# Reading a binder for RecX, trial by trial

The target is the regulatory protein RecX from Eubacteriales.

Target sequence: MPELKQVKDRCYRLLAYRSRTVHEMKTRLEKAGFSESVIEAVLAQLTEQRLLDDESFARDWIKRRLATKPVGVRYLWAELLQKGINREIIADELRIYDEDCEYEAAMRLAYGKMNRGTKVKWHRIAGLLSRRGFSGSVINKVYRTIVEDGRFDIS

Starting binder, 66 residues: DIRDLLREDKKKQKEKLERIMRLFKESSSSPETEKLIRKIRKRYMRKVKGPEEEEEELDEEDLRED

In silico complex, binder last:
Amino acid sequence: MPELKQVKDRCYRLLAYRSRTVHEMKTRLEKAGFSESVIEAVLAQLTEQRLLDDESFARDWIKRRLATKPVGVRYLWAELLQKGINREIIADELRIYDEDCEYEAAMRLAYGKMNRGTKVKWHRIAGLLSRRGFSGSVINKVYRTIVEDGRFDIS
Amino acid sequence: DIRDLLREDKKKQKEKLERIMRLFKESSSSPETEKLIRKIRKRYMRKVKGPEEEEEELDEEDLRED
């Protein structure tokens, strides 16, 4: 079937550039105008072959993001949802990044931004933590820890 | 722990990429395909960037060919 081969070739080319989610691949194939029945058949085949693998994609994404940038769990959720990954998969892959891990990352980020002086502009630190996707409970915990530390003049 | 997982994932990703390139070459044997495969192999030797930044770069290359 010529269309089947055309879809497979397009997928191999796209995957040779980088890993992609099932949703990303489906979107690209639909934009190219291939028929839905052929798209679904090829996506099923690639998934069976583990050439498309949303679990591995999510696992790799989380590892690489955390290795380069301290972020909260909401940041990772937003990125993976944008990639079209199933919520159940996201929840499973994020199970090991619990609130304690998130708090420790937020603490490292917050204390790294606090200057060698004692004056702390909490609004700026809280804004940074929020933009990095740390949960409200974690941000509040960071605040309480800094206050209880007692070394800082918080405004 | 995360560093150990990154090492194993890097090995698996390399094996997967080589399998994809073999399948691509077998399916679409052309000078254009061979040139792309060589380009991808050279890029693989470079240091890994953050996932968002890397995807933007690779998507730009892909779009230029479409």

Every structure and every outcome below is computed: when binding is said to rise or fall, that is a model's expectation, not a laboratory measurement.

## Helix 1 beside the target's Ala16

Trial 1 puts serine in place of Leu17, in the binder's first helix. The call: better predicted binding, so serine is carried into the working design. Leu17 packs against the target's Ala16. Ser17 instead makes a side-chain hydrogen bond to the backbone of that same residue. A likely reason is that a small polar side chain suits a spot so close to exposed backbone.

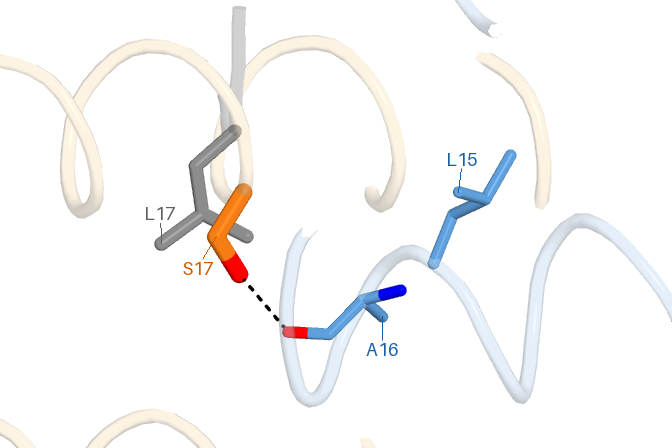
Serine in place of Leu17, with the old side chain gray, the new one orange and the target's Leu15 and Ala16 blue. Here and below, any dashes link polar atoms that lie close in one sampled model; the discussion ignores those that don't recur across predictions.

## Across both helices and the loop

Trial 2 makes four replacements: isoleucine for Arg19 and aspartate for Ser27 in helix 1, phenylalanine for Ile40 in helix 2, and aspartate for Glu52 in the loop. Introducing them together is predicted to lower binding by a wide margin, and the working design stays as it was. Arg19 had bonded to the backbone of the target's Gln49, Ser27 to the target's Lys5 and Asp9, and Glu52 to its Arg65, while Ile40 lay on Ala16 and Tyr17. The model finds no reliable pose for the variant, so the loss can't be assigned to any one change.

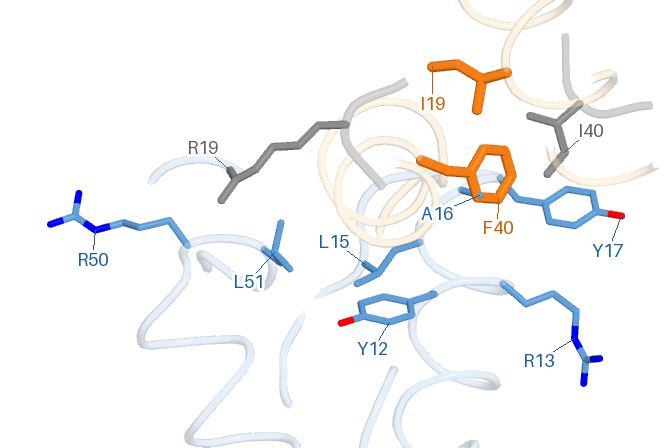
Phenylalanine in place of Ile40 and isoleucine in place of Arg19, laid onto the earlier design's pose near the target's Tyr12, Ala16, Tyr17 and Leu51.

Trial 3 combines arginine in place of Ser17, aspartate in place of Phe24, phenylalanine in place of Lys39 and glutamine in place of Leu58. The set likely disfavors complex formation, strongly so in the prediction, and is not kept. Phe24, in helix 1, had packed on the target's Asp9, Tyr12 and Arg13; Leu58, in the loop, on its Tyr17 and Arg18. Lys39 had little contact to lose. One plausible cost is placing a negative aspartate near the target's own Asp9, but the four changes are not separated.

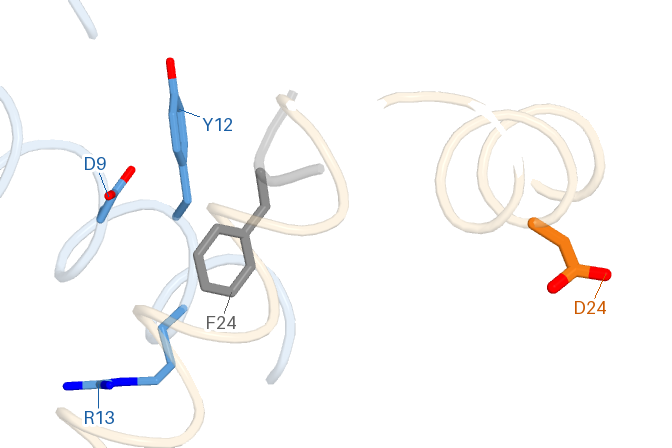
Aspartate in place of Phe24, laid onto the earlier design's pose beside the target's Asp9, Tyr12 and Arg13.

Trial 4 pairs asparagine in place of Ile2 with arginine in place of Phe24. The call: much worse predicted binding, and the working design is unchanged. Ile2, near the start of helix 1, had packed on the target's Ala67, and Phe24 on Asp9, Tyr12 and Arg13. With no dependable pose for the variant, its contacts can't say which replacement matters.

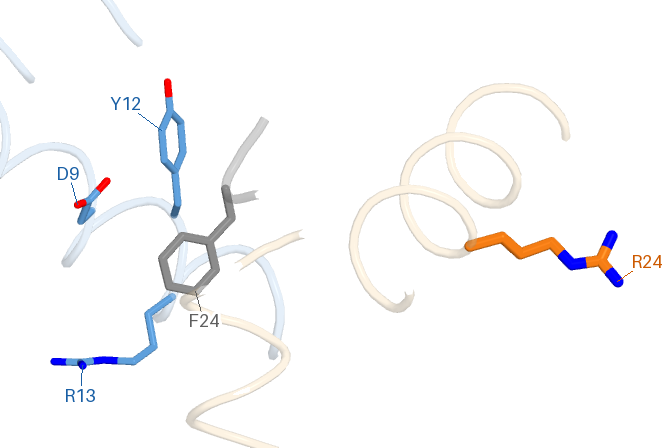
Arginine in place of Phe24, laid onto the earlier design's pose beside the target's Asp9, Tyr12 and Arg13.

Trial 5 keeps arginine in place of Phe24 but pairs it with phenylalanine in place of Arg43, in helix 2. Introducing both is predicted to lower binding severely, so neither is kept. Arg43 had only grazed the target's Tyr17, whereas Phe24 had three packing partners. That makes position 24 the likelier source of the loss, though this trial alone can't settle it.

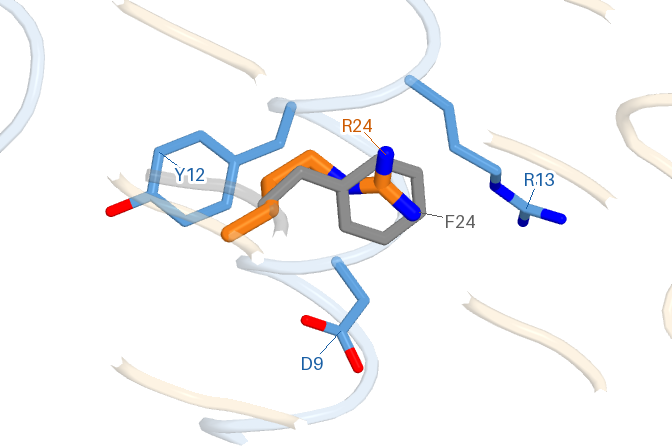
Arginine in place of Phe24, with the target's Asp9, Tyr12 and Arg13.

## The acidic loop and the polar side of helix 1

Trial 6 puts aspartate in place of Glu55, in the loop. The change likely leaves complex formation unaffected, by the model's estimate, and the working design stays the same. Glu55 had formed salt bridges with the target's Arg18 and Lys83 while sitting close to its like-charged Glu24. Asp55, one carbon shorter, holds no steady contact. Perhaps the attraction and repulsion had largely cancelled.

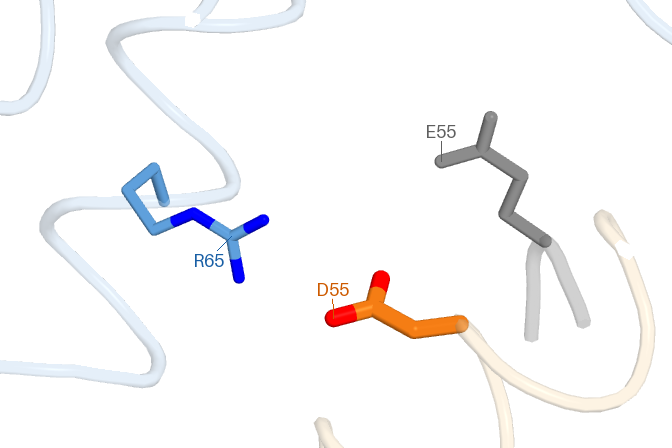
Aspartate in place of Glu55, with the old binder laid onto the new pose and the target's Arg65 shown.

Trial 7 places tyrosine for Lys12, arginine for Gln13 and asparagine for Ser27 in helix 1, and serine for Asp59 in the loop. The call: far worse predicted binding, and nothing is carried forward. Lys12 loses its salt bridge with the target's Asp60, and Asp59 its bridges with Arg18 and Arg20, although the binder's Glu57 picks up those two arginines as the pose shifts. Asn27 still bonds to the target's Lys5 but no longer to its Asp9. The new Arg13 sits near the target's Arg64, where like charges may repel. Which change costs most is unknown.

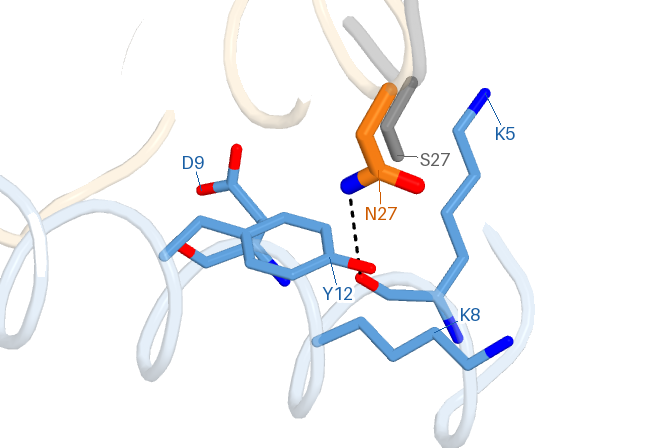
Asparagine in place of Ser27, with the target's Lys5, Lys8, Asp9 and Tyr12.

## Along the length of helix 1

Trial 8 puts histidine in place of Leu6 and threonine in place of Leu23. Introducing the pair is predicted to lower binding greatly, and the working design stands. Leu6 had packed on the target's Thr68, and Leu23 on its Tyr12 and Leu51. Both replacements are more polar than leucine, which may weaken that packing, but the variant has no trustworthy pose and the two are not tested apart.

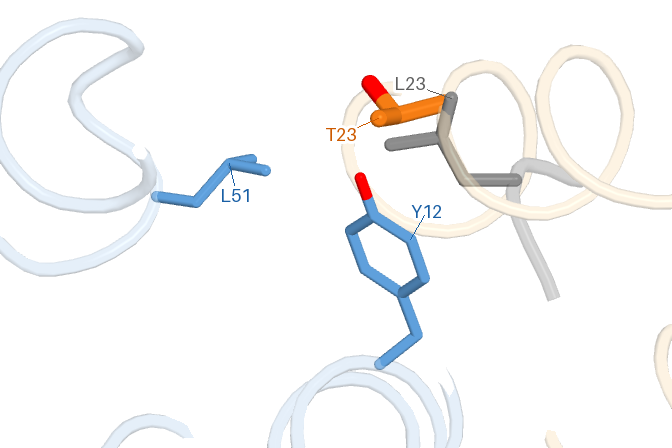
Threonine in place of Leu23, with the target's Tyr12 and Leu51.

Trial 9 brings leucine in place of Asp9, asparagine in place of Ser28, aspartate in place of Leu36 and leucine in place of Tyr44. Together they likely favor complex formation, according to the prediction, and all four join the working design. The binder's Asp9 had bridged to the target's Arg64 but sat near its like-charged Asp60; Leu9 packs on both. Asn28, just past helix 1, gains a hydrogen bond to the target's Asp9. In helix 2, Asp36 keeps contact with Arg13 but loses Tyr17, and Leu44 makes only slight contact. Relief of the charge clash at Asp60 may help, though the gain belongs to the set.

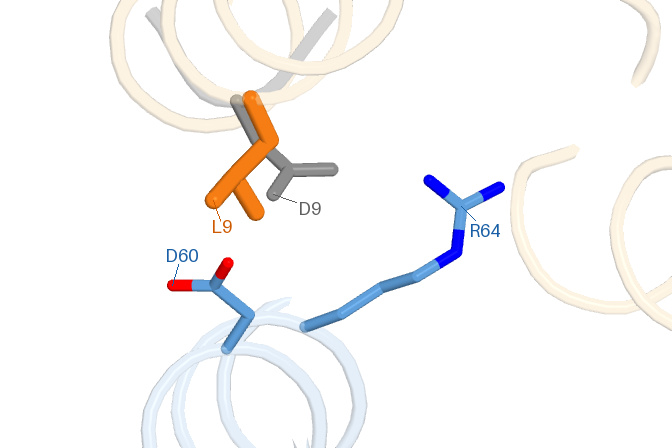
Leucine in place of the binder's Asp9, with the target's Asp60 and Arg64.

Trial 10 puts alanine in place of Ser27, alone. The call: worse predicted binding, so Ser27 stays. The binder's backbone at this position still bonds to the target's Lys5, but the hydrogen bond to the target's Asp9 and the packing on Tyr12 disappear. Since alanine has no hydroxyl, losing the bond to Asp9 is a reasonable explanation.

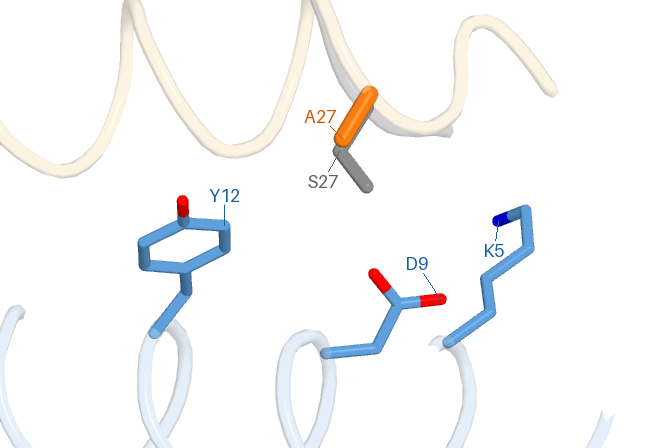
Alanine in place of Ser27, with the target's Lys5, Asp9 and Tyr12.

## Lys16, Asp62 and Leu6

Trial 11 joins threonine in place of Lys16, in helix 1, with glutamate in place of Asp62, in the loop. Introducing both is predicted to lower binding sharply, and neither is kept. Lys16 had only brushed the target's Ser19, while Asp62 had bridged to Arg18, Arg20 and Arg28. Glutamate keeps the negative charge, so charge alone doesn't account for the loss. The contacts leave it unexplained.

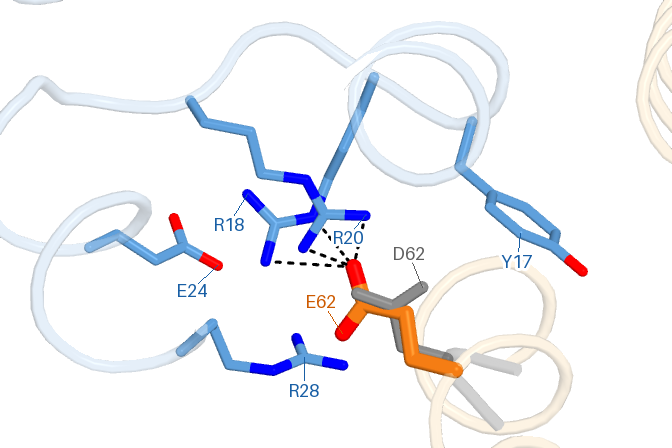
Glutamate in place of Asp62, with the target's Tyr17, Arg18, Arg20, Glu24 and Arg28.

Trial 12 puts methionine in place of Leu6. It likely leaves complex formation unaffected, as modelled, and the working design keeps leucine. Both side chains pack on the target's Thr68, and methionine also reaches Arg64. They are similar in size and both nonpolar, which probably explains the tie.

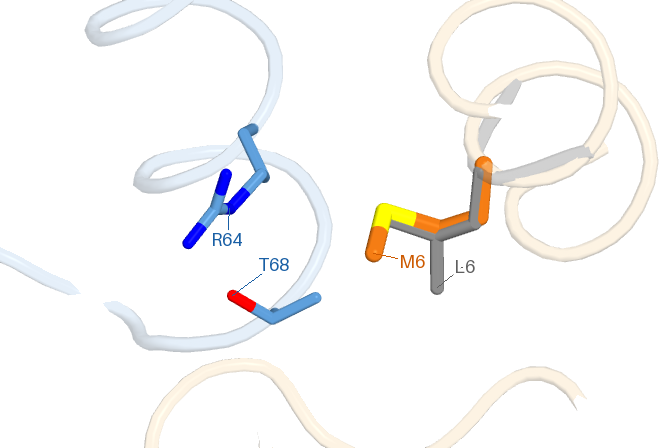
Methionine in place of Leu6, with the target's Arg64 and Thr68.

## Phe24 and its surroundings

Trial 13 puts arginine in place of Phe24, with nothing else changed. The call: far worse predicted binding, so phenylalanine stays. This isolates a change seen earlier only in company. Phe24 packs on the target's Asp9, Tyr12 and Arg13, and the variant yields no reliable pose. Replacing a large nonpolar ring with a charged chain is the probable cause.

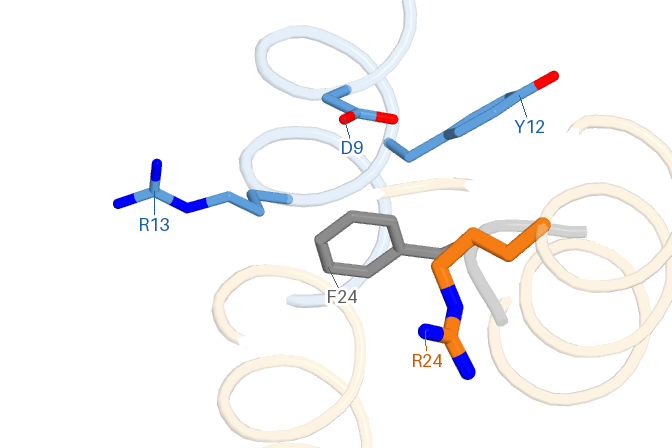
Arginine in place of Phe24, alone, with the target's Asp9, Tyr12 and Arg13.

Trial 14 combines leucine in place of Ile20 with arginine in place of Phe24. Introducing them is predicted to lower binding heavily, and the working design is unchanged. Leu20 keeps every partner Ile20 had: the target's Tyr12, Leu15, Ala16 and Leu51. Arg24 retains only Tyr12, and in the shifted pose Ser17 loses its bond to the backbone of Ala16. The result fits the cost of arginine at 24, but doesn't show whether leucine at 20 is harmless.

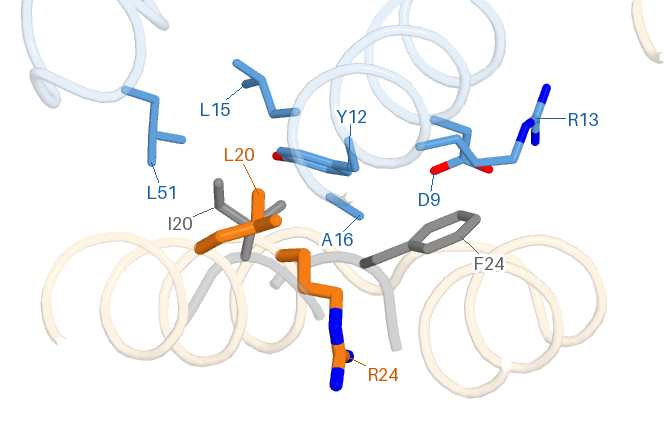
Leucine in place of Ile20 and arginine in place of Phe24, with the target's Asp9, Tyr12, Arg13, Leu15, Ala16 and Leu51.

Trial 15 makes four replacements: glutamine for Phe24, glutamine for Asp59, tyrosine for Asp62 and leucine for Arg64. The set likely disfavors complex formation, with a large predicted loss, and is dropped. Besides Phe24's packing, it gives up two negative side chains that had bridged to target arginines: Asp59 to Arg18, and Asp62 to Arg18, Arg20 and Arg28. The binder's Arg64 had no steady contact. Lost charge pairing may contribute, but no reliable pose separates the effects.

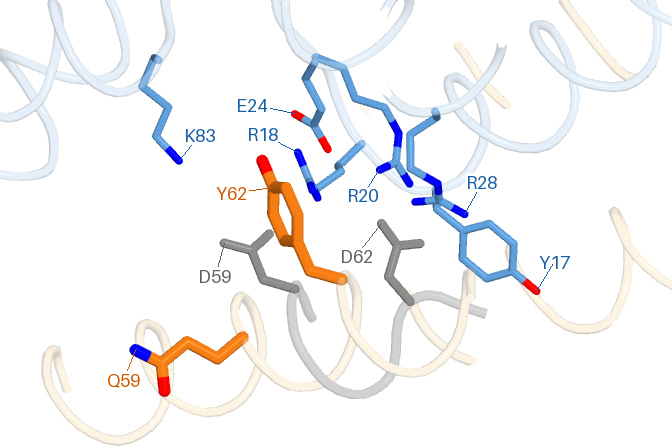
Tyrosine in place of Asp62 and glutamine in place of Asp59, laid onto the earlier design's pose near the target's Arg18, Arg20 and Arg28.

Trial 16 pairs arginine in place of Phe24 with asparagine in place of Ser27. The call: far worse predicted binding, and the working design remains. Arg24 does form a salt bridge with the target's Asp9, and Asn27 still bonds to that aspartate, but the backbone bond from position 27 to Lys5 is gone. Apparently one new salt bridge doesn't repay the lost nonpolar packing.

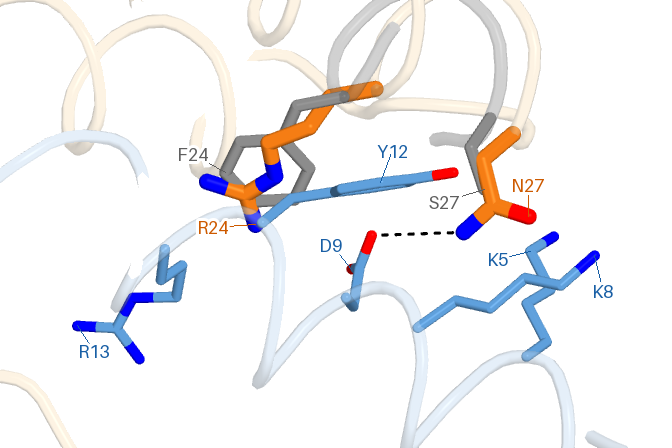
Asparagine in place of Ser27 and arginine in place of Phe24, with the target's Lys5, Asp9, Tyr12 and Arg13.

Trial 17 returns to asparagine in place of Ile2 with arginine in place of Phe24, now on the updated working design. Introducing them is predicted to lower binding, less drastically than in trial 4, and neither is kept. Asn2 packs on the target's Ala67 and adds a side-chain hydrogen bond to its backbone. Arg24 bridges to the target's Asp9 but sits near its like-charged Arg13, and Ser27 loses its contacts with Lys5, Asp9 and Tyr12. That repulsion may be part of the cost.

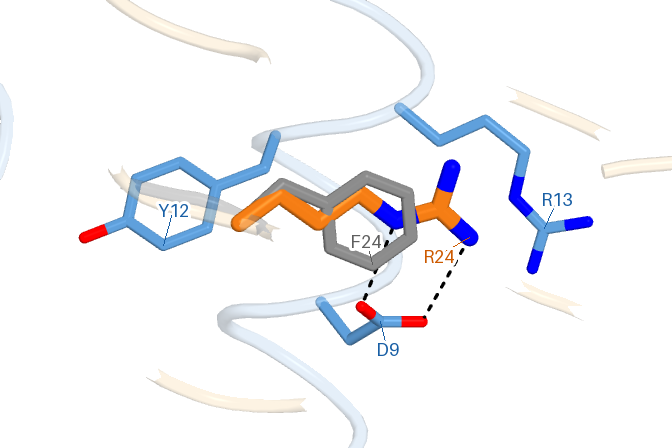
Arginine in place of Phe24, with the target's Asp9, Tyr12 and Arg13.

## The first turn, helix 2 and the loop

Trial 18 joins asparagine in place of Ile2 with phenylalanine in place of Arg43. The pair likely favors complex formation, in the model's view, and both enter the working design. Asn2 again packs on the target's Ala67 and bonds to its backbone, while Phe43 takes over Arg43's packing on Tyr17. The pose shifts, and the loop's Glu52 and Asp59 lose their salt bridges with the target's Lys69 and Arg18. The added hydrogen bond may help, but neither replacement is tested alone.

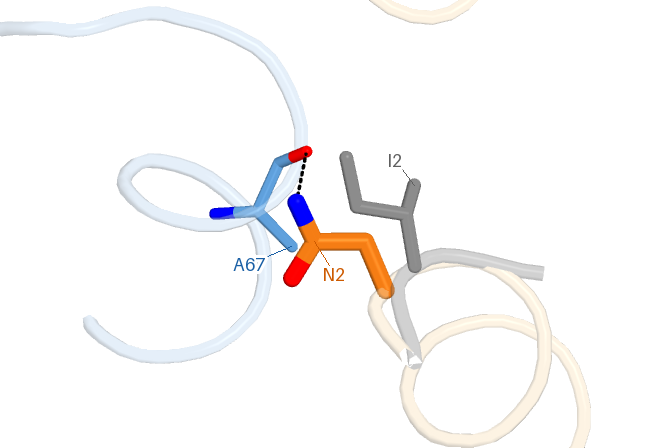
Asparagine in place of Ile2, with the target's Ala67.

Trial 19 places glutamine for Ser27, phenylalanine for Lys39, glutamine for Glu53 and methionine for Asp59. The call: far worse predicted binding, and the working design stands. Glu53 and Asp59 had no steady contact and Lys39 very little, whereas Ser27 had bonded to the target's Lys5 and Asp9 and packed on Tyr12. The bulkier glutamine may fit poorly there, but without a dependable pose this is only a suspicion.

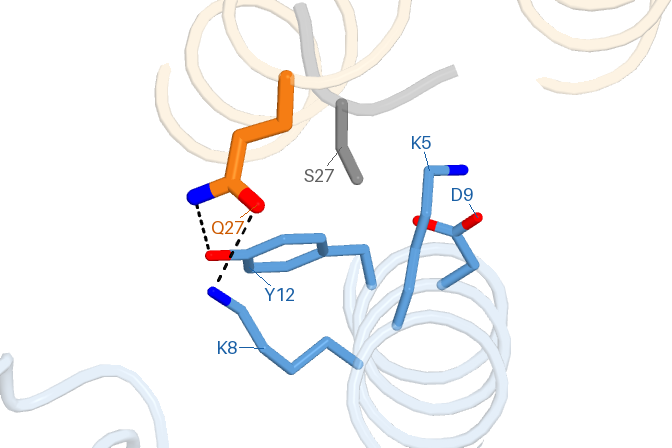
Glutamine in place of Ser27, with the target's Lys5, Lys8, Asp9 and Tyr12.

The best design overall is the one from trial 18, predicted to bind far better than the starting binder. It carries seven replacements: Asn2, Leu9, Ser17, Asn28, Asp36, Phe43 and Leu44.

Final sequence: DNRDLLRELKKKQKEKSERIMRLFKESNSSPETEKDIRKIRKFLMRKVKGPEEEEEELDEEDLRED

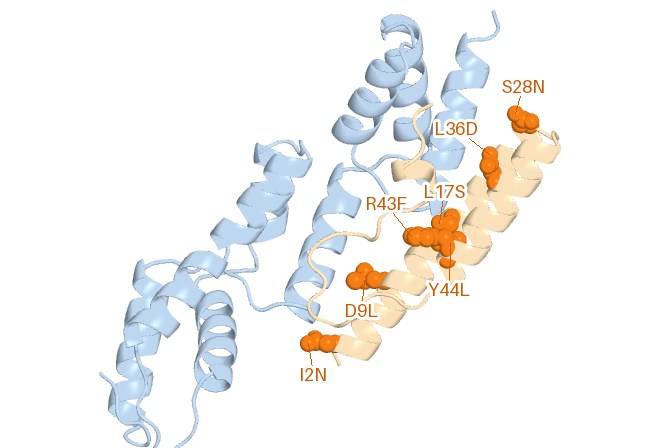
The whole final complex, with the target pale blue, the binder pale orange and the side chains that differ from the start shown as orange spheres.

## What this target wants from a binder

The predictions favor a first helix that carries most of the interface. Position 24 calls for a large nonpolar side chain against the target's Tyr12 and Arg13. Arginine fails there on its own, and no set containing arginine, aspartate or glutamine at that position does well. Position 27 favors serine, small and able to bond to the target's Asp9: alanine alone is worse, and the sets with aspartate, asparagine or glutamine also lose.

At position 17, beside Ala16, serine is preferred to leucine. Position 6 accepts leucine or methionine, nonpolar chains of similar size. Leu9 near Asp60 and Asn2 at Ala67 look favorable, but each arrived with other changes. So did Phe43, which offers Tyr17 an aromatic partner.

In the final model, Lys12 pairs with the target's Asp60 and Asp62 with its Arg28, so opposite charges look sensible at those places. Loop contacts deserve less confidence: shortening Glu55 changes nothing, and the best design gives up other loop salt bridges. What the predictions advise against most clearly is trading Phe24's packing for a charge, even one that finds a partner.